Engineer: The site on the bacterial addiction module toxin RelE mixes acidic and basic side chains with small nonpolar patches, so an antibody has to match charges locally while fitting the surface between them. We start from an Fv, numbered sequentially along each chain.

The target sequence is: MPLHIVRKLQAWIDDVEDVGLSEVRKIPGYHDEPLKGNRTGQRSIRLSKAYRAIYIIDQEGTIEIVKLLEISKHGY

The starting Fv is: VH: QVQLVQSGAEVKKPGASVKVSCKGSGYTFTDYFMHWVRQAPGQRLEWIGEISTDTGSTKYNQKFKGRVTLTVDISASTAYMELSSLRSEDTAVYYCARTDFDDFFYLDIWGQGTLVTVSS VL: DVVMTQSPLSLPVTPGEPASISCRSSQSLDPFRLSNGLNWYLQKPGQSPQLLIYGVSNRASGVPDRFSGSGSGTDFTLKISRVEAEDVGVYYCMQSNLSPYTFGQGTKVEIK

The two are predicted to dock like this:
Amino acid sequence: MPLHIVRKLQAWIDDVEDVGLSEVRKIPGYHDEPLKGNRTGQRSIRLSKAYRAIYIIDQEGTIEIVKLLEISKHGY
Amino acid sequence: QVQLVQSGAEVKKPGASVKVSCKGSGYTFTDYFMHWVRQAPGQRLEWIGEISTDTGSTKYNQKFKGRVTLTVDISASTAYMELSSLRSEDTAVYYCARTDFDDFFYLDIWGQGTLVTVSS
Amino acid sequence: DVVMTQSPLSLPVTPGEPASISCRSSQSLDPFRLSNGLNWYLQKPGQSPQLLIYGVSNRASGVPDRFSGSGSGTDFTLKISRVEAEDVGVYYCMQSNLSPYTFGQGTKVEIK
Repeated sequence: MPLHIVRKLQAWIDDVEDVGLSEVRKIPGYHDEPLKGNRTGQRSIRLSKAYRAIYIIDQEGTIEIVKLLEISKHGY
Repeated sequence: QVQLVQSGAEVKKPGASVKVSCKGSGYTFTDYFMHWVRQAPGQRLEWIGEISTDTGSTKYNQKFKGRVTLTVDISASTAYMELSSLRSEDTAVYYCARTDFDDFFYLDIWGQGTLVTVSS
Repeated sequence: DVVMTQSPLSLPVTPGEPASISCRSSQSLDPFRLSNGLNWYLQKPGQSPQLLIYGVSNRASGVPDRFSGSGSGTDFTLKISRVEAEDVGVYYCMQSNLSPYTFGQGTKVEIK
């Protein structure tokens, strides 16, 4: 896992903690979007050309990172 | 050298649609978001939306949602903006511009612009 | 929407003298660690906009060091330390922290 991707993810988490998810979702470049099918209830954000993060919001409103995806093989 | 080359000027009647193309060259097309921005005479630059060139996923300025459709043809390294139900207020120069997936907060290269004129 | 307000809207300058352009946002642009989205563009006569400054203070590739950007919160400034004839055109600030991206009205810089 590239260190700069981990740092971008941590910065996103910190922004969510500071200003709330609804404000961070207004940043278009992350392309925060709901997932479907087997991942219904999960969301994704783009961290780079090669990486997305999949996350959920638990019952208490807490963000949990479910998975980091490398998408360079076949898109996502 | 990096270029974005847009299709030529268009003259349309109210109620019609227009589709503007933007071909990227000199870079890896699928490493960048493509954005569309317009400038009506005497008005501010106005952001229309963006598309992920690798997935086709879009985000729109709500002012245009329902009238604008952004698409890409990866094999042609070309992005498209289609605007429907045209009005005279839509007369503007329409630009494409890109952002890096890795640094997505600024538009680094712009197309030359496409004048769209809507008149009866 | 975040409203961006530039001043002045017209800026006649003498070559060799400094110029300063102000941009104010209707809400703070400070809160985001990854989105440092206060940018400056120049549109020279008959051309499309070109990037000058990104992330408040970073010069784009090929931009001379006479251009500098500064600011935080709601107040931002572009400075040209010594204006040259090739610097004429319309300067725009732009915020990209929050959708929709928004631009200032533009500042027309011209030689007097």

Analyst: All structures and outcomes here are computed predictions, with no experimental check.

Engineer: Does heavy-chain T55R with light-chain R33E strengthen or weaken the complex?

Analyst: It is predicted to weaken it. Heavy-chain T55 only grazes the target, but light-chain R33 forms salt bridges with target D15 and D18. Glutamate would plausibly be repelled there, though the mutant has no reliable pose and neither edit is isolated.

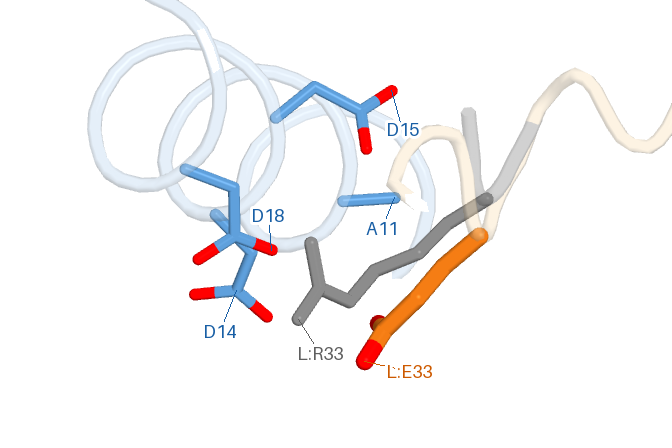
Light-chain R33E beside target A11, D14, D15 and D18, with the old side chain gray, the new one orange and target residues blue. In every panel, a dashed line is a polar contact in that particular model; the discussion ignores those that don't recur across predictions.

Engineer: Is light-chain L34E better or worse at binding than the baseline?

Analyst: Worse, by prediction. L34, in CDR-L1, rests against target K8 and A11. The glutamate's placement is uncertain, but partly burying a charge may cost more than the nearby lysine repays.

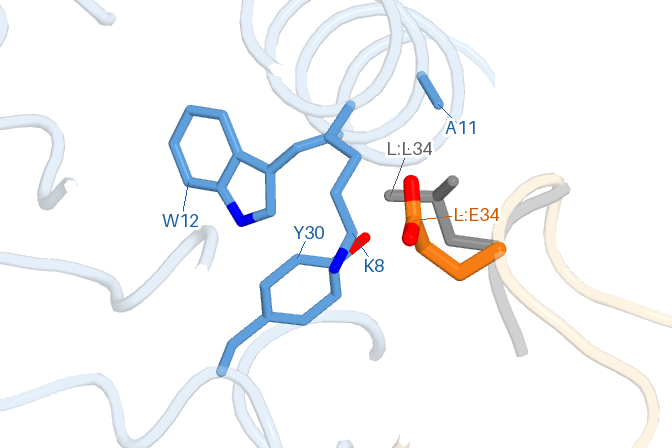
Light-chain L34E with target K8, A11, W12 and Y30.

Engineer: Is heavy-chain T55Y likely to strengthen binding?

Analyst: No, it is expected to weaken it. This CDR-H2 threonine just brushes target R46 and Y76. A ring may be too bulky, but there is no dependable pose to confirm that.

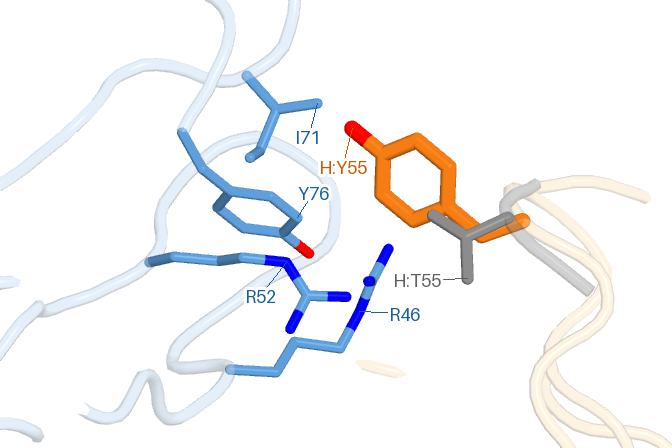
Heavy-chain T55Y with target R46, R52 and Y76.

Engineer: Tell me whether light-chain Y101I gains or loses affinity.

Analyst: Neither; predicted affinity is about the same. The CDR-L3 tyrosine lies against target P28, which isoleucine hardly reaches, so the ring appears dispensable.

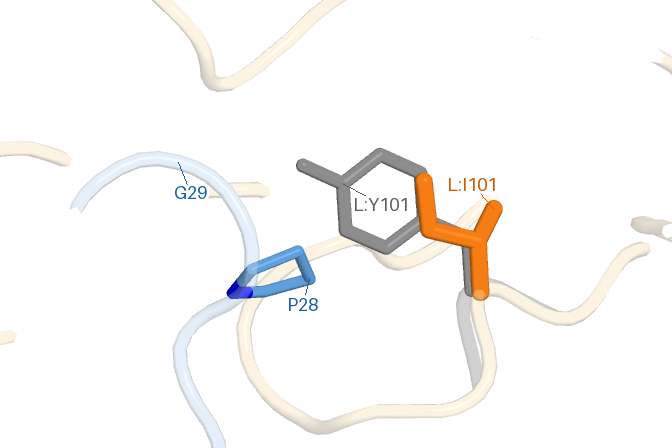
Light-chain Y101I with target P28 and G29.

Engineer: Does heavy-chain D102L give the target a stronger partner?

Analyst: No, a weaker one in the model. D102, in CDR-H3, hydrogen-bonds through its backbone to target K8 and through its side chain to the backbone of target K49. Leucine cannot make that side-chain bond, a possible cause, although its own position is unresolved.

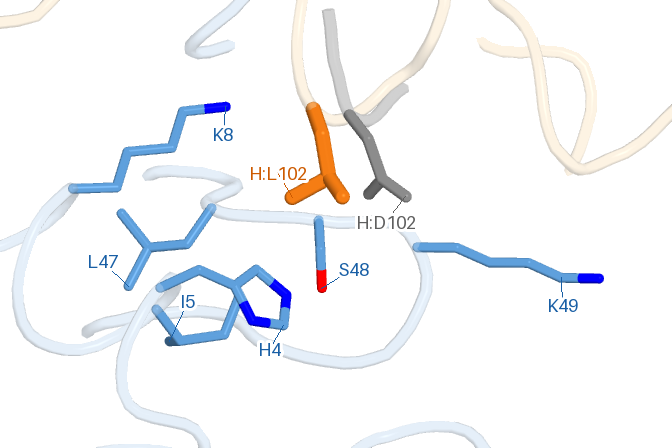
Heavy-chain D102L with target K8, S48 and K49.

Engineer: How does light-chain L98D affect the bound state?

Analyst: Its computed stability is essentially unaltered. Aspartate keeps leucine's contact with target K26 but sits near the like charge of target E23. Light-chain R33 gains a salt bridge to target D14, while some light-chain packing against target V19 and D15 goes. These changes may cancel. The starting Fv remains the baseline.

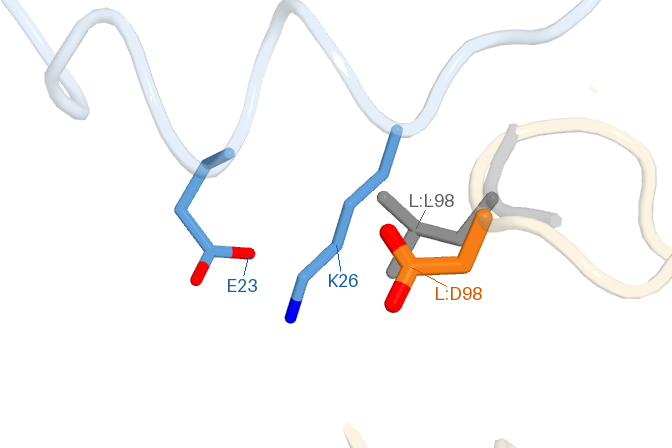
Light-chain L98D with target E23 and K26.

Engineer: Does heavy-chain F33V with light-chain S99Y strengthen or weaken the complex?

Analyst: It strengthens the modelled complex, and both edits enter the baseline. Light-chain Y99 keeps serine's backbone hydrogen bond with target K26 and its contact with P28, and adds packing against K26. In CDR-H1, valine gives up phenylalanine's packing against target G29, H31 and R46.

Nearby, heavy-chain S52 and T55 gain hydrogen bonds to target H31 and E33 respectively, and heavy-chain D54 gains a salt bridge to target R52, while heavy-chain E50 and K59 lose packing. The benefit could come from the tyrosine, a resettled CDR-H2, or both.

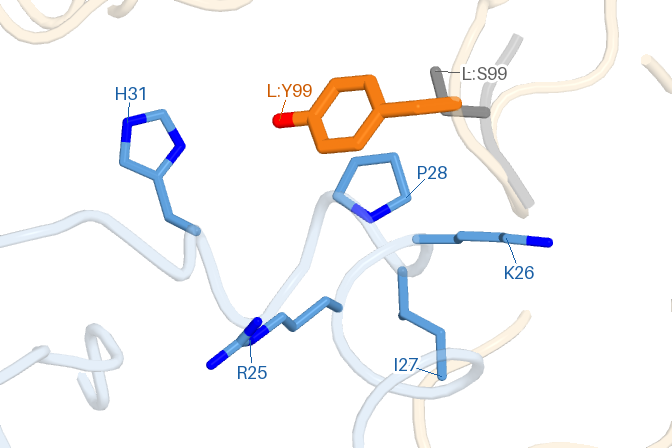
Light-chain S99Y with target K26, P28 and H31.

Engineer: Is light-chain R33K/Y99F better or worse at binding than this baseline?

Analyst: Far worse, by prediction, with no reliable pose. Lysine keeps the charge but lacks the broad guanidinium group that bridges target D15 and D18. Phenylalanine keeps the ring that meets target K26 and P28 but lacks the hydroxyl. Either loss could matter.

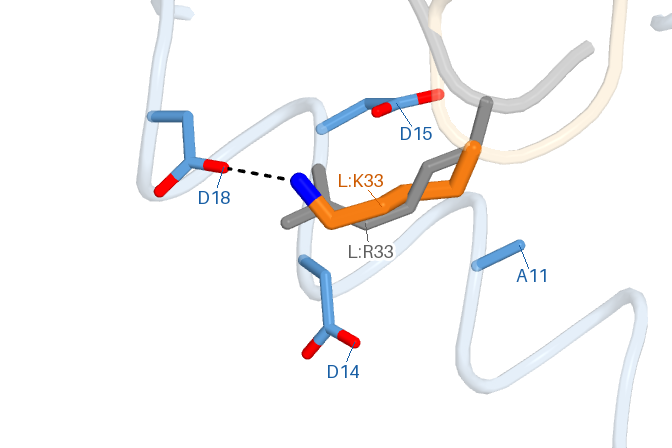
Light-chain R33K with target A11, D14, D15 and D18.

Engineer: On the current baseline, is heavy-chain T55Y likely to strengthen binding?

Analyst: No, weaker binding is predicted again. T55 now hydrogen-bonds to target E33, whereas tyrosine only skims E33 and L35. The bond from heavy-chain S52 to target H31 also disappears. A small polar residue seems to fit better.

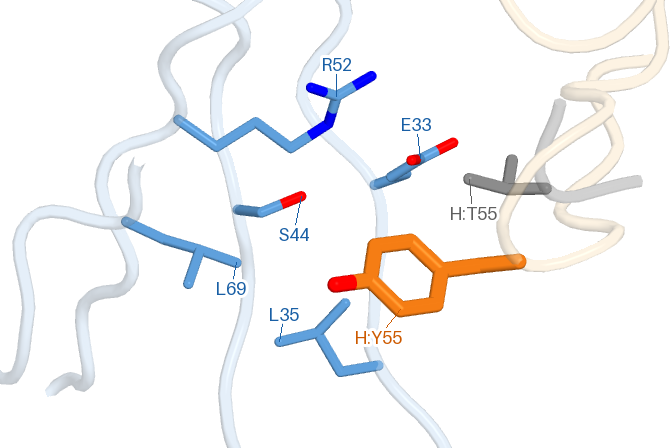
Heavy-chain T55Y with target E33, L35 and R52.

Engineer: Tell me whether light-chain Y99R gains or loses affinity.

Analyst: It loses a great deal of predicted affinity. The ring lying against target K26 and P28 is gone, and arginine cannot be placed with confidence. A positive charge may be unwelcome near target R25 and K26.

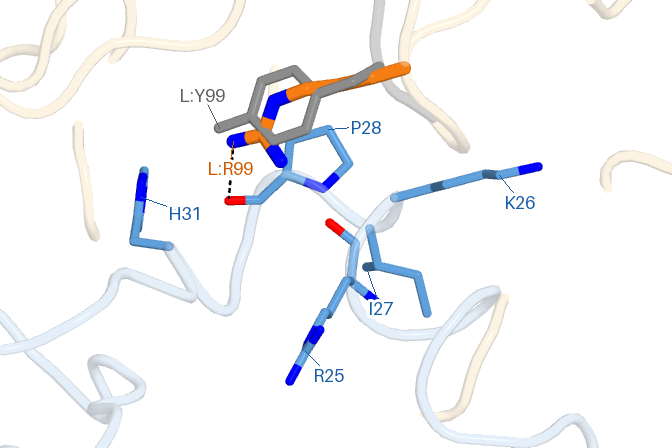
Light-chain Y99R with target R25, K26 and P28.

Engineer: Does heavy-chain S52Y with light-chain Y99M make a stronger partner?

Analyst: No, a far weaker one in the model. Tyrosine may crowd the spot where heavy-chain S52 bonds to target H31, and flexible methionine may cover target K26 and P28 less well than a ring. The pose is uncertain, and the effects cannot be separated.

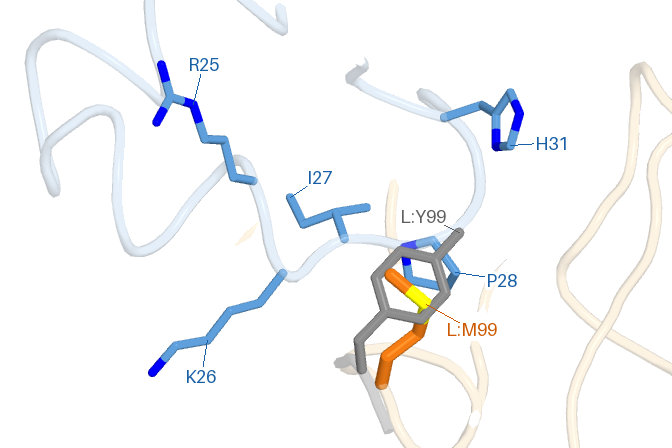
Light-chain Y99M with target K26, P28 and H31.

Engineer: How would you characterise the impact of heavy-chain S57Y with light-chain L98D?

Analyst: The bound state is predicted to be destabilised. Heavy-chain Y57 lies against target E33 and P34 but loses serine's hydrogen bond to E33. Light-chain D98 loosens the contact with target K26. Since L98D alone is neutral on the earlier baseline, S57Y is the likelier cause, though it is not isolated.

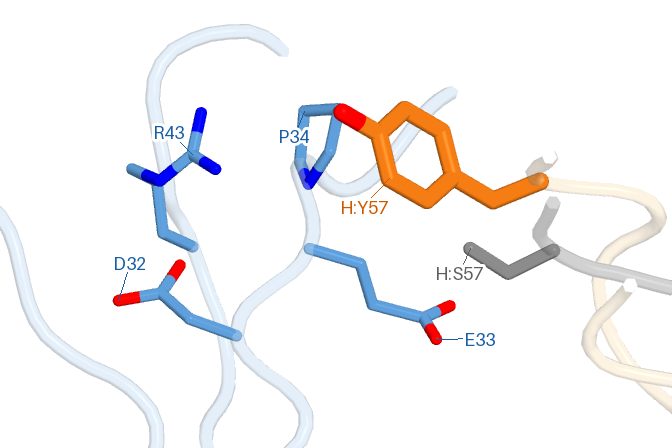
Heavy-chain S57Y with target D32, E33 and P34.

Engineer: Does light-chain L34F strengthen or weaken the complex?

Analyst: It weakens the modelled complex. In this baseline, leucine nestles against target K8, G29 and Y30. Phenylalanine loses the K8 contact, and neighbouring light-chain R33 stops packing against target D15. Shape seems to matter here as well as hydrophobicity.

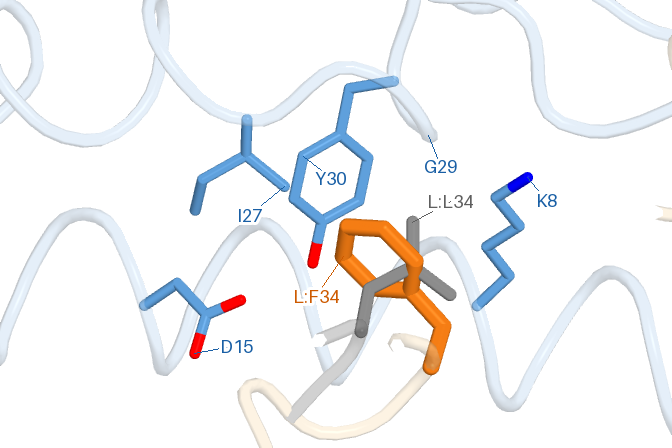
Light-chain L34F with target K8, D15, G29 and Y30.

Engineer: Is light-chain P31R better or worse at binding than the baseline?

Analyst: Far better, by prediction, and the edit is carried forward. This CDR-L1 proline makes no lasting target contact, whereas arginine forms a salt bridge with target E23. Light-chain R33 shifts a salt bridge from target D15 to D14, and heavy-chain T55 gains packing against target E33. Pairing another acid probably explains the gain, though removing proline may also free the loop.

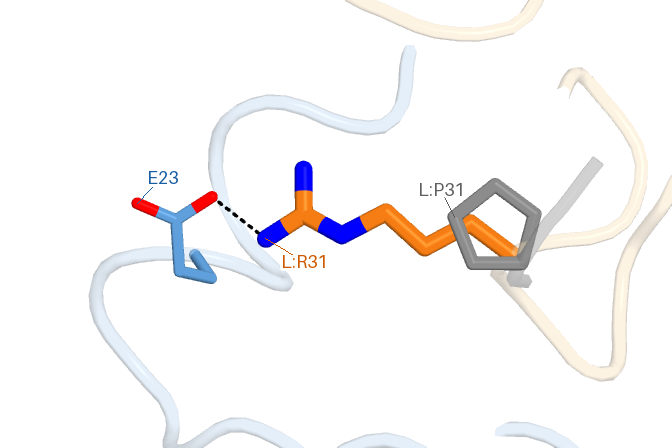
Light-chain P31R with target E23.

Engineer: Is light-chain Y101L likely to strengthen binding?

Analyst: Yes, that is the prediction, and this mutant becomes the baseline. Leucine keeps the packing against target P28 that isoleucine largely loses in the starting Fv. Light-chain F32 gains contact with target E23, while heavy-chain E50 and S52 lose their hydrogen bonds to target H31. The contacts alone do not clearly explain the gain.

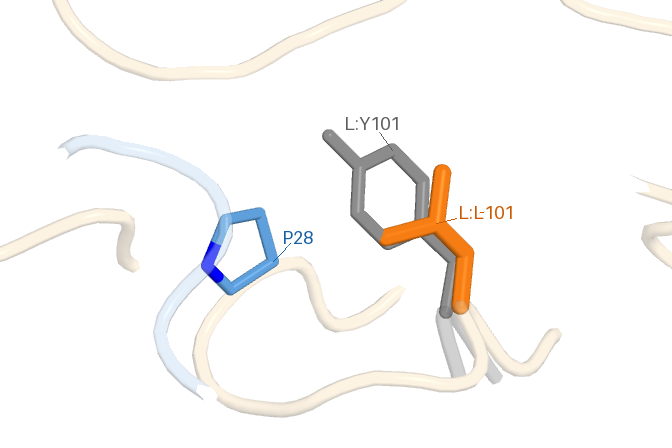
Light-chain Y101L with target P28.

Engineer: Tell me whether heavy-chain D100E gains or loses affinity.

Analyst: Neither; computed affinity is comparable, so the baseline keeps D100. Either acid in this CDR-H3 position forms a salt bridge with target K49, and glutamate's added packing there brings no evident benefit.

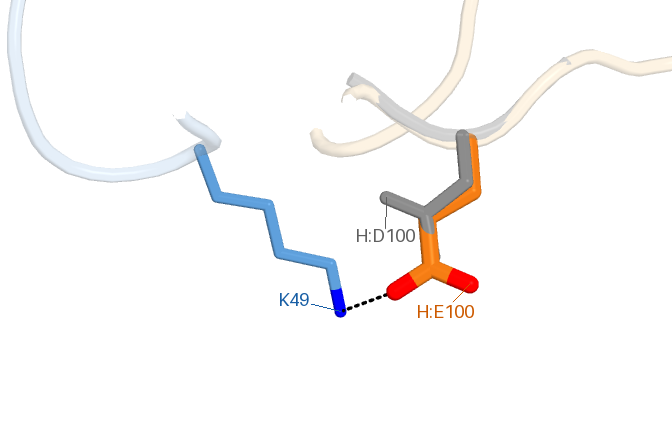
Heavy-chain D100E with target K49.

Engineer: Which design ranks highest overall?

Analyst: The one with heavy-chain F33V and light-chain P31R/S99Y/Y101L. It is predicted to bind far better than the start, with a confidently modelled interface.

Its sequence is: VH: QVQLVQSGAEVKKPGASVKVSCKGSGYTFTDYVMHWVRQAPGQRLEWIGEISTDTGSTKYNQKFKGRVTLTVDISASTAYMELSSLRSEDTAVYYCARTDFDDFFYLDIWGQGTLVTVSS VL: DVVMTQSPLSLPVTPGEPASISCRSSQSLDRFRLSNGLNWYLQKPGQSPQLLIYGVSNRASGVPDRFSGSGSGTDFTLKISRVEAEDVGVYYCMQSNLYPLTFGQGTKVEIK

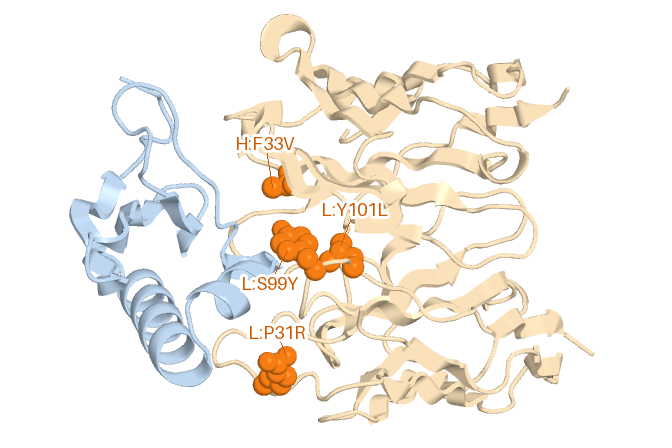
The whole final complex, with the target pale blue, the binder pale orange and side chains that differ from the start as orange spheres.

Engineer: What does this target want from a binder?

Analyst: The predictions favor arginines at light-chain 31 and 33, facing target E23 and the D14, D15 and D18 cluster, with light-chain F32 and L34 covering the adjacent nonpolar surface. Around target K26 and P28, they favor leucine at light-chain 101 and tyrosine at light-chain 99, the latter alongside valine at heavy-chain 33.

On the heavy chain, they favor small hydroxyl residues at 55 and 57 beside target E33. Heavy-chain D54 pairs with target R46 and R52, either acid at heavy-chain 100 pairs with target K49, and heavy-chain F101 and F105 supply aromatic packing around target H31.

They argue against bulky rings at the small CDR-H2 positions, leucine at heavy-chain 102, glutamate or phenylalanine at light-chain 34, and replacing light-chain R33 or Y99, where even conservative edits fare badly together.